Replacing residues in a nanobody that faces an HTH HARE-type domain

The target is an HTH HARE-type domain-containing protein from Mycoplasmopsis, and the sequence used here may be only one domain of it. The binder is a nanobody, a single antibody domain that reaches its target mainly through three loops, CDR1, CDR2 and CDR3. Both chains are numbered sequentially from their first residue, so the nanobody numbers do not follow an antibody scheme.

Target sequence: MKESGGCMKTMLSIALEYISEKSKDGKNIKFNDIFKEIKANLNDKWVAEAENKNLDFKDLETNKKGELYRLLTVDSRFVHKGNNEWTIRNGFEINK

Starting nanobody sequence: QVQLVESGGGLVQAGDSLRLSCAASGRTFSILAMAWFRQAPGKEREFVAAIIPEIEAPYYADSVRGRFTISKDNAKNTVNLRMNSLKSEDTAIYYCAAMSDFRKLTPSDRSSYYYWGQGTQVTVSS

Structure prediction before any mutation:
Amino acid sequence: MKESGGCMKTMLSIALEYISEKSKDGKNIKFNDIFKEIKANLNDKWVAEAENKNLDFKDLETNKKGELYRLLTVDSRFVHKGNNEWTIRNGFEINK
Amino acid sequence: QVQLVESGGGLVQAGDSLRLSCAASGRTFSILAMAWFRQAPGKEREFVAAIIPEIEAPYYADSVRGRFTISKDNAKNTVNLRMNSLKSEDTAIYYCAAMSDFRKLTPSDRSSYYYWGQGTQVTVSS
Repeated sequence: MKESGGCMKTMLSIALEYISEKSKDGKNIKFNDIFKEIKANLNDKWVAEAENKNLDFKDLETNKKGELYRLLTVDSRFVHKGNNEWTIRNGFEINK
Repeated sequence: QVQLVESGGGLVQAGDSLRLSCAASGRTFSILAMAWFRQAPGKEREFVAAIIPEIEAPYYADSVRGRFTISKDNAKNTVNLRMNSLKSEDTAIYYCAAMSDFRKLTPSDRSSYYYWGQGTQVTVSS
């Protein structure tokens, strides 16, 4: 189990941690791999959200992909490498 | 700075299909999302479909879900709207729109879009 209920993981924090770890070898990270990691951490919350809002889960999941894409484009810690691949700025420290 | 040109509108019969295209030119590298809106006589401009091209994430209004498909052209700054099973209620001027800034708005929100085409008429006769 990844964490206790006393520390909330966010889409942003999961993305920062995942990309930082996976890019250590100088590799760029595909958007879909980042999203898979986020979904693995947040899927139960997303299911509950879809039920509470009376939304189809596929539609909610598409919205979450858009939200991830937005976060990657607006946060200066992420670097877009083209071909929907991403990395993190060198020397950048991950904050909690 | 971004120009949008719609094409593909016309007169069709109920049940027919039609394909709209929107070509973007100018500073297209800044475009994050493109959308189609429509406006029937006497009504406000309403959301139809949107796409975030790089992730190919489509969004649809409930009234068109399952009948319309938005897609991007891989080789061009063009998005297409394939409209199947057209109804008379789909009669409207269809506008292409683009946004370059994801600040606080969703792809379905009209106020998110700063660039607009001049529109193309779609008329569905019964």

Structures and effects alike are computed by a prediction model, and no experiment has confirmed any of them.

In the starting design, CDR2 does much of the work. Binder Ile52 and Ile55 lie against target Tyr69, and Ile55 also reaches Phe31 and Lys65. Between them in sequence, binder Glu54 hydrogen-bonds to target Tyr69, His80 and the backbone of Asn84. Binder Tyr59 rests on target Thr62 and Asn63. Outside the loops, framework Arg65 forms a salt bridge with target Asp59, while Phe102 in CDR3 covers target Tyr69 and Arg70. Most of these target residues lie on helices, with His80 on a strand and Asn84 in a loop. Each mutant below is compared with the baseline, meaning the best design so far, and a replacement is carried forward only if it improves on that baseline.

The first mutant carries Y59W, late in CDR2, where Tyr59 touches target Thr62 and Asn63. Computed binding goes up, so Trp59 joins the baseline. The new side chain contacts Thr62 and Gly66 and hydrogen-bonds to Asn63. A likely reason is that the larger aromatic surface covers more of the helix while still offering a polar group.

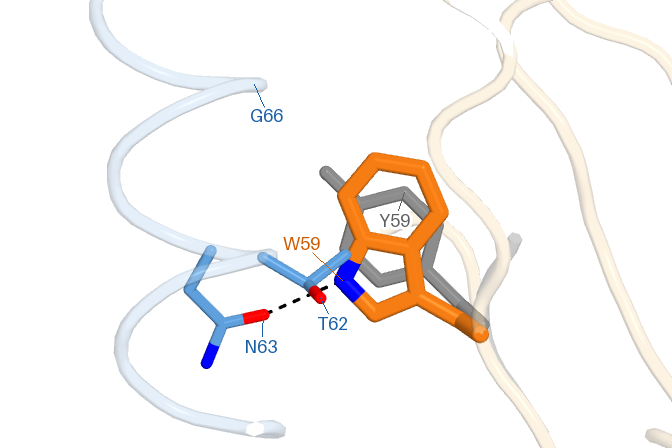
Y59W, with the old side chain in gray, the new one in orange and target Thr62, Asn63 and Gly66 in blue. These views use one predicted model apiece and draw its polar contacts as dashes; some don't hold up in repeat predictions, and the text doesn't count them.

The next mutant makes the replacement I55L. In the baseline, Ile55 sits in CDR2 against target Phe31, Lys65 and Tyr69. This is a much poorer predicted binder, and the baseline stands. The model finds no trustworthy placement for the mutant, so there are no new contacts to read. Leucine is as greasy as isoleucine and the same size, so the position probably depends on where the side chain branches.

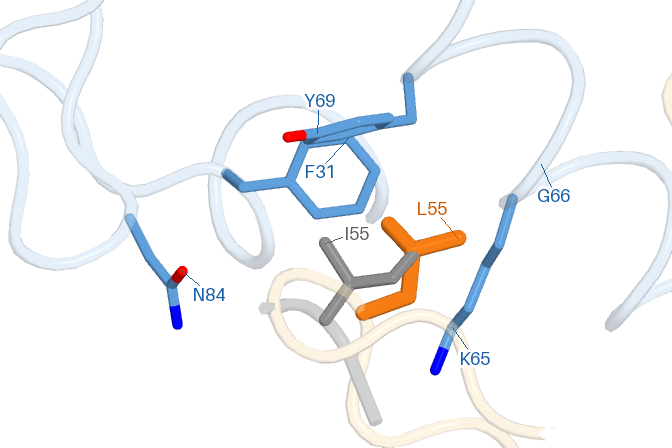
I55L beside target Phe31, Lys65, Gly66, Tyr69 and Asn84.

I55F puts an aromatic ring at the same CDR2 position, in place of the isoleucine that touches target Phe31, Lys65 and Tyr69. The replacement is predicted to diminish binding severely and is dropped. Again the interface cannot be placed with confidence. The ring is bulkier than isoleucine, and the space among these target residues may be too tight for it.

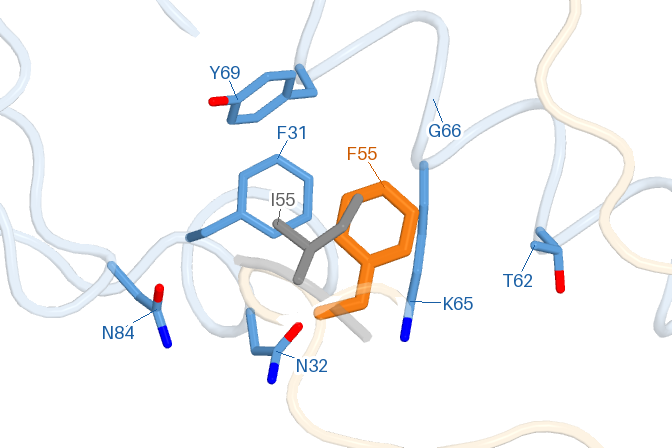
I55F beside target Phe31, Asn32, Thr62, Lys65, Gly66, Tyr69 and Asn84.

With I52M, the replacement moves to the start of CDR2, where Ile52 lies on target Tyr69. Computed binding falls sharply, and Ile52 stays. No reliable interface remains to compare. Methionine is also hydrophobic, but it is longer and more flexible, which may make it a looser partner for the tyrosine.

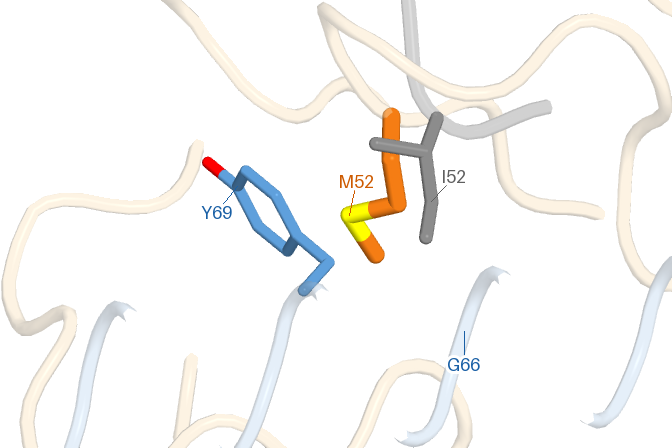
I52M beside target Gly66 and Tyr69.

I52V tries a smaller side chain at that spot, again replacing the isoleucine that rests on target Tyr69. The mutant is a far poorer predicted binder, so the baseline is unchanged. Its pose is too uncertain to give contacts. Valine keeps the branched shape but is one carbon shorter, so the loss suggests that the full reach of isoleucine matters.

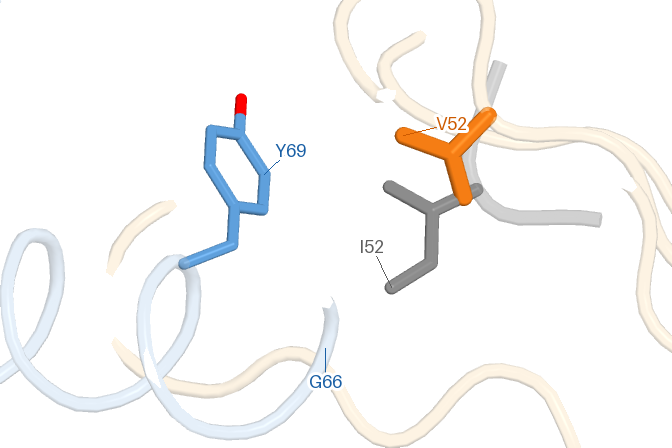
I52V beside target Gly66 and Tyr69.

F102L turns to CDR3, where the ring of Phe102 lies over target Tyr69 and Arg70. Predicted binding drops, clearly though less steeply than for the CDR2 isoleucine mutants, and Phe102 is kept. The model does not commit to a pose. Leucine is hydrophobic but has no flat aromatic face, and that face is probably useful beside a tyrosine and an arginine.

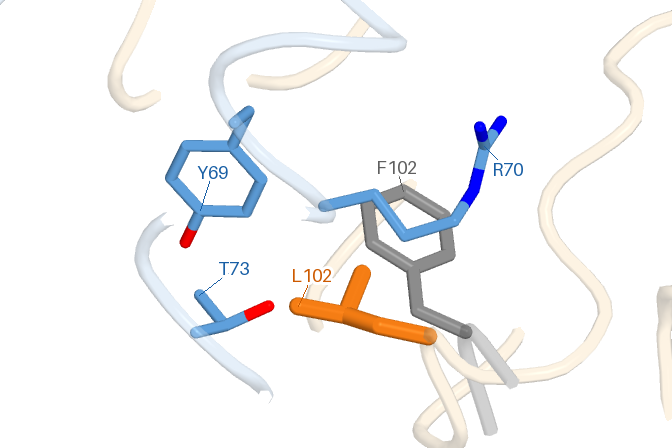
F102L beside target Tyr69, Arg70 and Thr73.

S108R swaps a small polar residue for a large, positively charged one. Ser108 is in CDR3 and has no steady contact with the target. The replacement is predicted to boost binding by a wide margin, and Arg108 enters the baseline beside Trp59. Arg108 itself still makes no steady target contact. Instead, binder Leu105 now touches target Asn63, Gly66 and Glu67. The effect may therefore be indirect, through the loop, but the contacts do not show how.

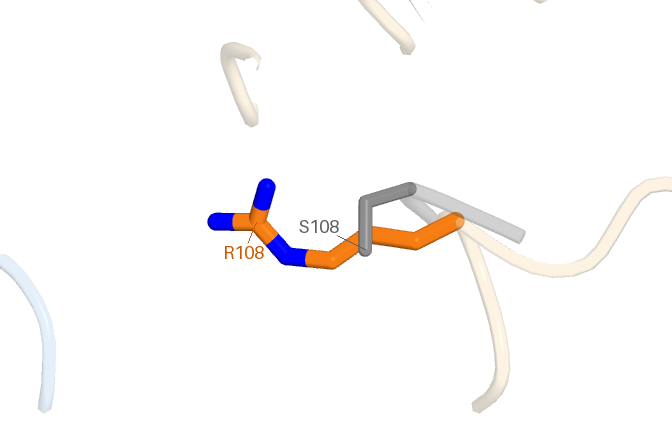
S108R in CDR3, with no target residue close enough to be drawn.

L32K replaces a hydrophobic residue of CDR1 with a positively charged one. Leu32 touches target Thr73 in the baseline. Computed binding goes up again, and Lys32 is carried forward with Trp59 and Arg108. Lys32 keeps the contact with Thr73, while Leu105 gives up its contact with Asn63. The contact list does not account for the gain, though a charged chain may be more comfortable than leucine beside a polar threonine.

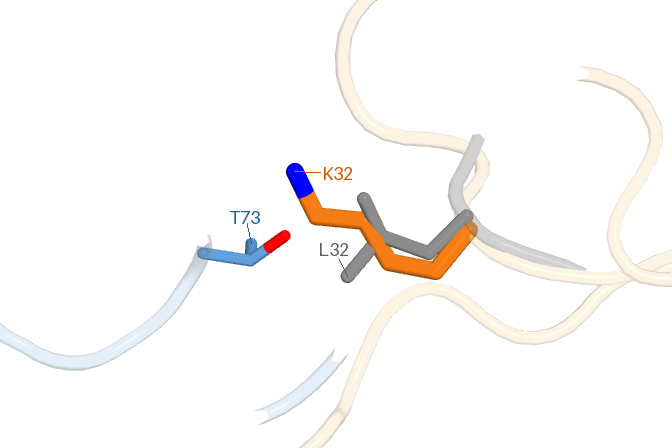
L32K beside target Thr73.

W59D returns to the end of CDR2, where Trp59 covers target Thr62 and Gly66 and hydrogen-bonds to Asn63. Predicted binding collapses, and the tryptophan stays. No confident interface is available for the mutant. Aspartate is small and negatively charged, so it cannot replace the broad aromatic surface.

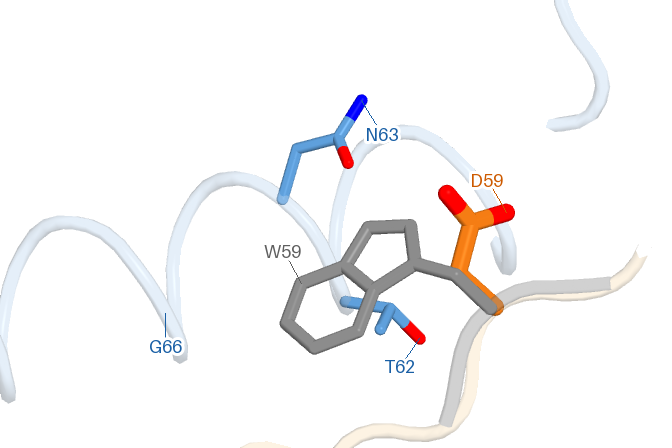
W59D, laid onto the earlier design's pose, beside target Thr62, Asn63 and Gly66.

I55Y offers position 55 a ring with a hydroxyl group, in place of the isoleucine set against target Phe31, Lys65 and Tyr69. This mutant is a much poorer predicted binder and goes no further. Its placement is not dependable. Like phenylalanine, tyrosine is larger than isoleucine, and the result fits a site with little room to spare.

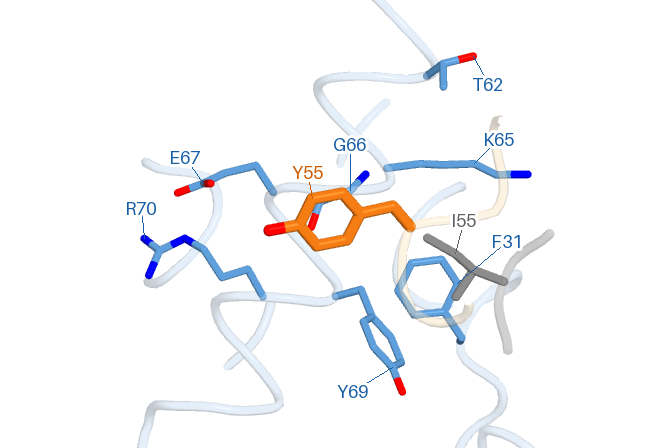
I55Y, laid onto the earlier design's pose, beside target Phe31, Thr62, Lys65, Gly66, Glu67, Tyr69 and Arg70.

P58Y changes the neighbor of Trp59 in CDR2. Pro58 is at the edge of the interface, with only a marginal contact to target Thr62. The replacement is predicted to diminish binding, a plain loss, and the proline remains. Tyr58 meets Thr62 just as lightly, so the contacts do not explain the drop. Losing proline's rigidity may disturb the loop.

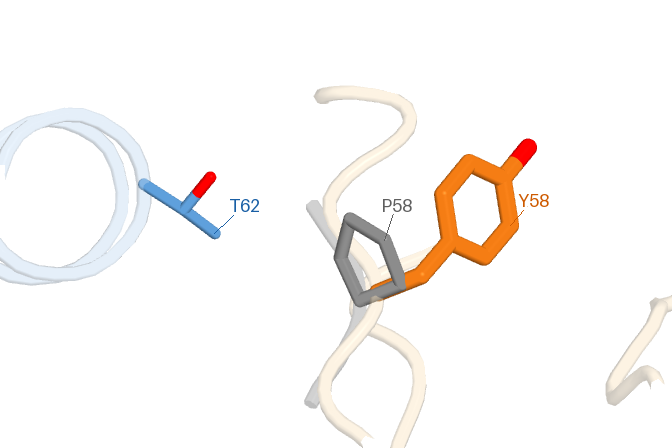
P58Y beside target Thr62.

W59S places a small polar residue where Trp59 touches target Thr62 and Gly66 and hydrogen-bonds to Asn63. Computed binding goes down heavily, leaving the baseline as it was. The model offers no firm pose. Serine can still form hydrogen bonds, so the likelier shortfall is the lost aromatic bulk.

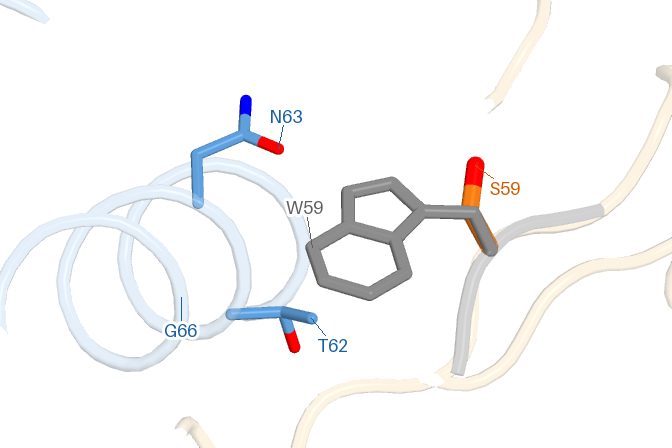
W59S, laid onto the earlier design's pose, beside target Thr62, Asn63 and Gly66.

I52N tests a polar side chain at position 52, where isoleucine lies on target Tyr69. The mutant is a far poorer predicted binder and is set aside. Its interface is not resolved with confidence. Asparagine's polar amide is a weak substitute for a greasy side chain against an aromatic ring.

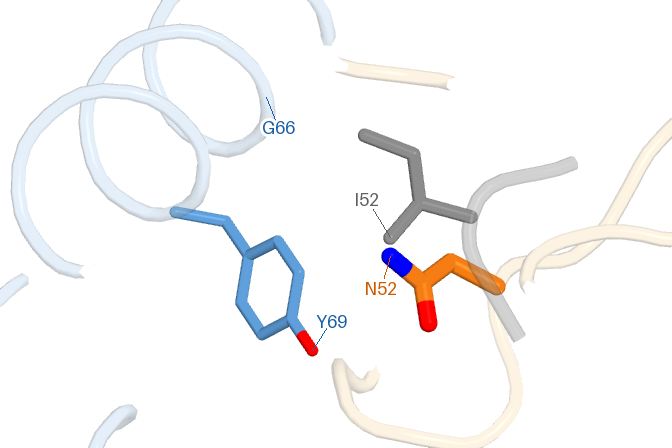
I52N beside target Gly66 and Tyr69.

F102H exchanges one ring for a smaller, more polar one. In the current baseline, Phe102 touches target Tyr69, Arg70 and Thr73, and its backbone hydrogen-bonds to Arg70. Predicted binding falls a long way, and Phe102 holds its place. His102 keeps only the Thr73 contact. Lys32 loses Thr73, Leu105 loses Gly66, and the backbone of Arg103 loses its hydrogen bond to target Arg70. Histidine's polarity probably suits this hydrophobic role poorly.

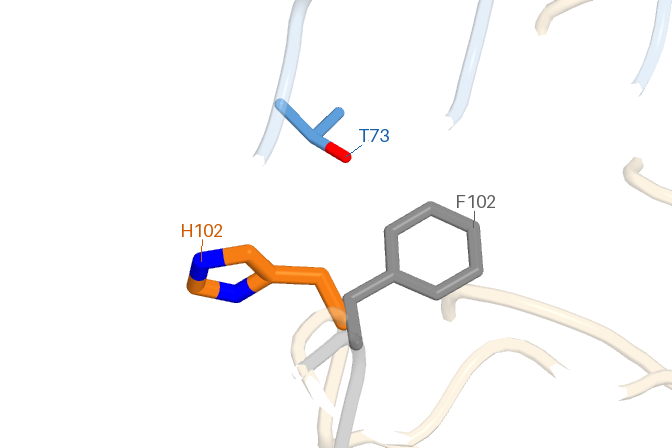
F102H, with the old binder laid onto the new pose, beside target Thr73.

I55M gives position 55 a long, unbranched hydrophobic chain instead of the isoleucine that meets target Phe31, Lys65 and Tyr69. Computed binding declines severely, so Ile55 stays. No dependable contacts can be listed. Hydrophobicity alone seems insufficient here, and the compact, branched form of isoleucine may be what fits.

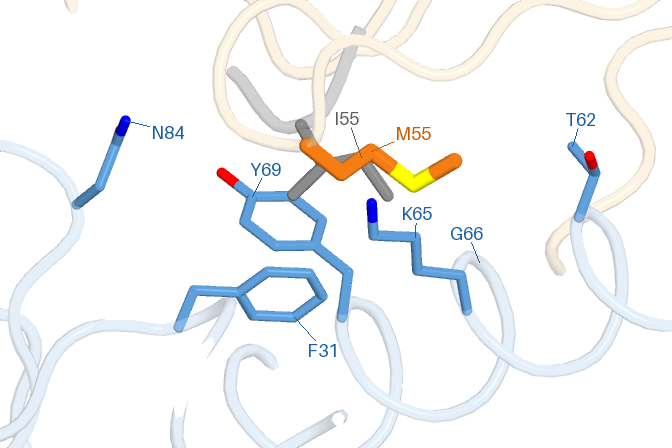
I55M beside target Phe31, Thr62, Lys65, Gly66, Tyr69 and Asn84.

W59R brings a long, positively charged side chain to the position where Trp59 touches target Thr62 and Gly66 and hydrogen-bonds to Asn63. It is a much poorer predicted binder, and the baseline keeps Trp59. The mutant's pose is not settled. Arginine has length and can hydrogen-bond, but it lacks the aromatic rings.

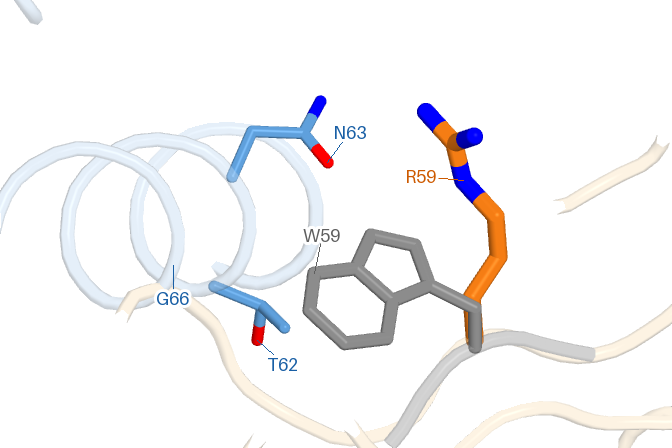
W59R, laid onto the earlier design's pose, beside target Thr62, Asn63 and Gly66.

L105G strips the side chain from a CDR3 residue that touches target Gly66 and Glu67. The replacement is predicted to diminish binding greatly, and Leu105 is retained. Gly105 only grazes target Arg70. Arg103 picks up Val74 but loses its backbone hydrogen bond to Arg70, while Lys32 loses Thr73 and Trp59 loses Thr62. Without a side chain, glycine has little to cover the helix with, and it may also loosen the loop.

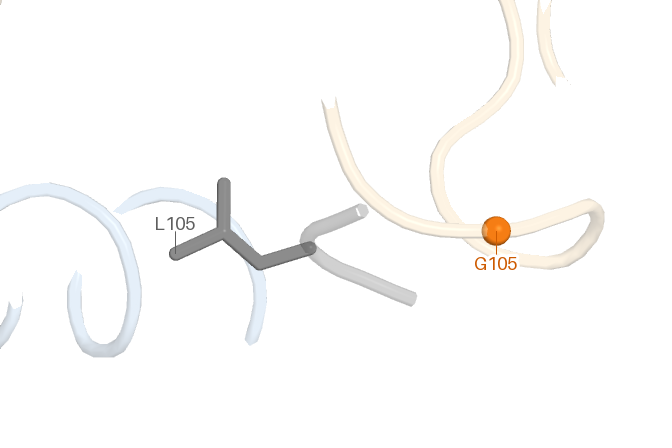
L105G, with the old binder laid onto the new pose and no target residue close enough to be drawn.

F102Y adds just a hydroxyl group to the ring that touches target Tyr69, Arg70 and Thr73, next to a backbone hydrogen bond to Arg70. Even so, computed binding drops steeply, and phenylalanine remains. Tyr102 now touches Thr73 and Val74. Trp59 gains Asn63, but Lys32 loses Thr73, Leu105 loses Gly66, and Arg103 loses its backbone hydrogen bond to Arg70. The added polar group probably does not suit the spot over Tyr69 and Arg70.

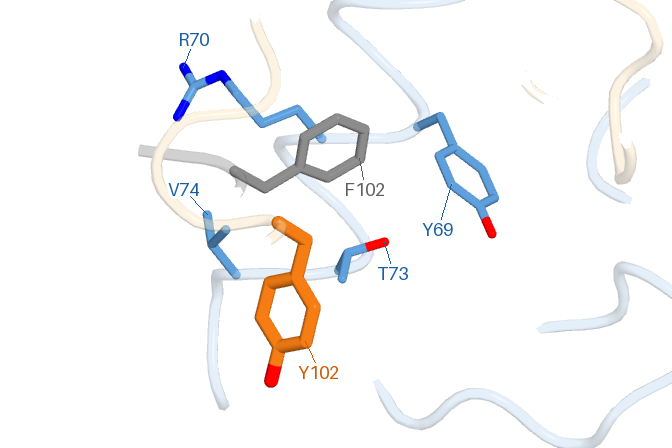
F102Y beside target Tyr69, Arg70, Thr73 and Val74.

L105N keeps a medium-sized side chain at position 105 but makes it polar, replacing the leucine that touches target Gly66 and Glu67. Predicted binding goes down by a large amount, and the baseline survives unchanged. Asn105 makes only a faint contact with target Arg70, while Arg103 gains Val74. The amide seems a poor stand-in for leucine's hydrophobic surface.

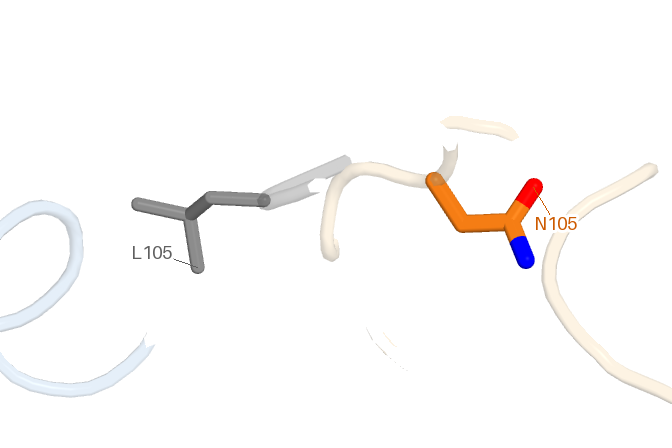
L105N, with the old binder laid onto the new pose and no target residue close enough to be drawn.

The overall best design carries Y59W, S108R and L32K, and it is a far better predicted binder than the starting design.

Final nanobody sequence: QVQLVESGGGLVQAGDSLRLSCAASGRTFSIKAMAWFRQAPGKEREFVAAIIPEIEAPWYADSVRGRFTISKDNAKNTVNLRMNSLKSEDTAIYYCAAMSDFRKLTPRDRSSYYYWGQGTQVTVSS

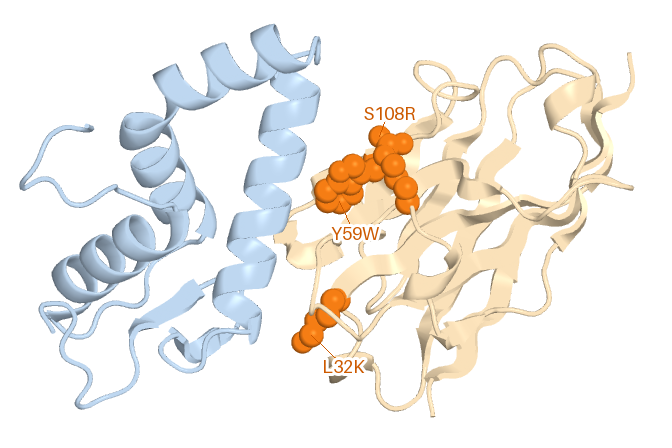
The whole final complex, with the target in pale blue, the binder in pale orange and the replaced side chains as orange spheres.

What does this target want from a binder? The predictions favor a snug hydrophobic patch around target Tyr69. Binder positions 52 and 55 should stay isoleucine: longer, shorter or polar side chains lose at 52, and leucine, methionine and both larger aromatics lose at 55. Position 59 calls for a broad aromatic residue near Thr62, Asn63 and Gly66. Tryptophan is predicted to beat tyrosine there, and small or charged side chains should be avoided. Position 102 favors plain phenylalanine over leucine, histidine or tyrosine, and position 105 favors leucine over glycine or asparagine. Proline is the better predicted choice at 58, though only tyrosine was tried against it.

Positive charge helps at positions 32 and 108 in the predictions, but each rests on a single replacement, and the contacts explain neither gain. Glu54, with its hydrogen bonds, and Arg65, with its salt bridge to target Asp59, look valuable in the final model, but neither was varied, so their importance remains an inference.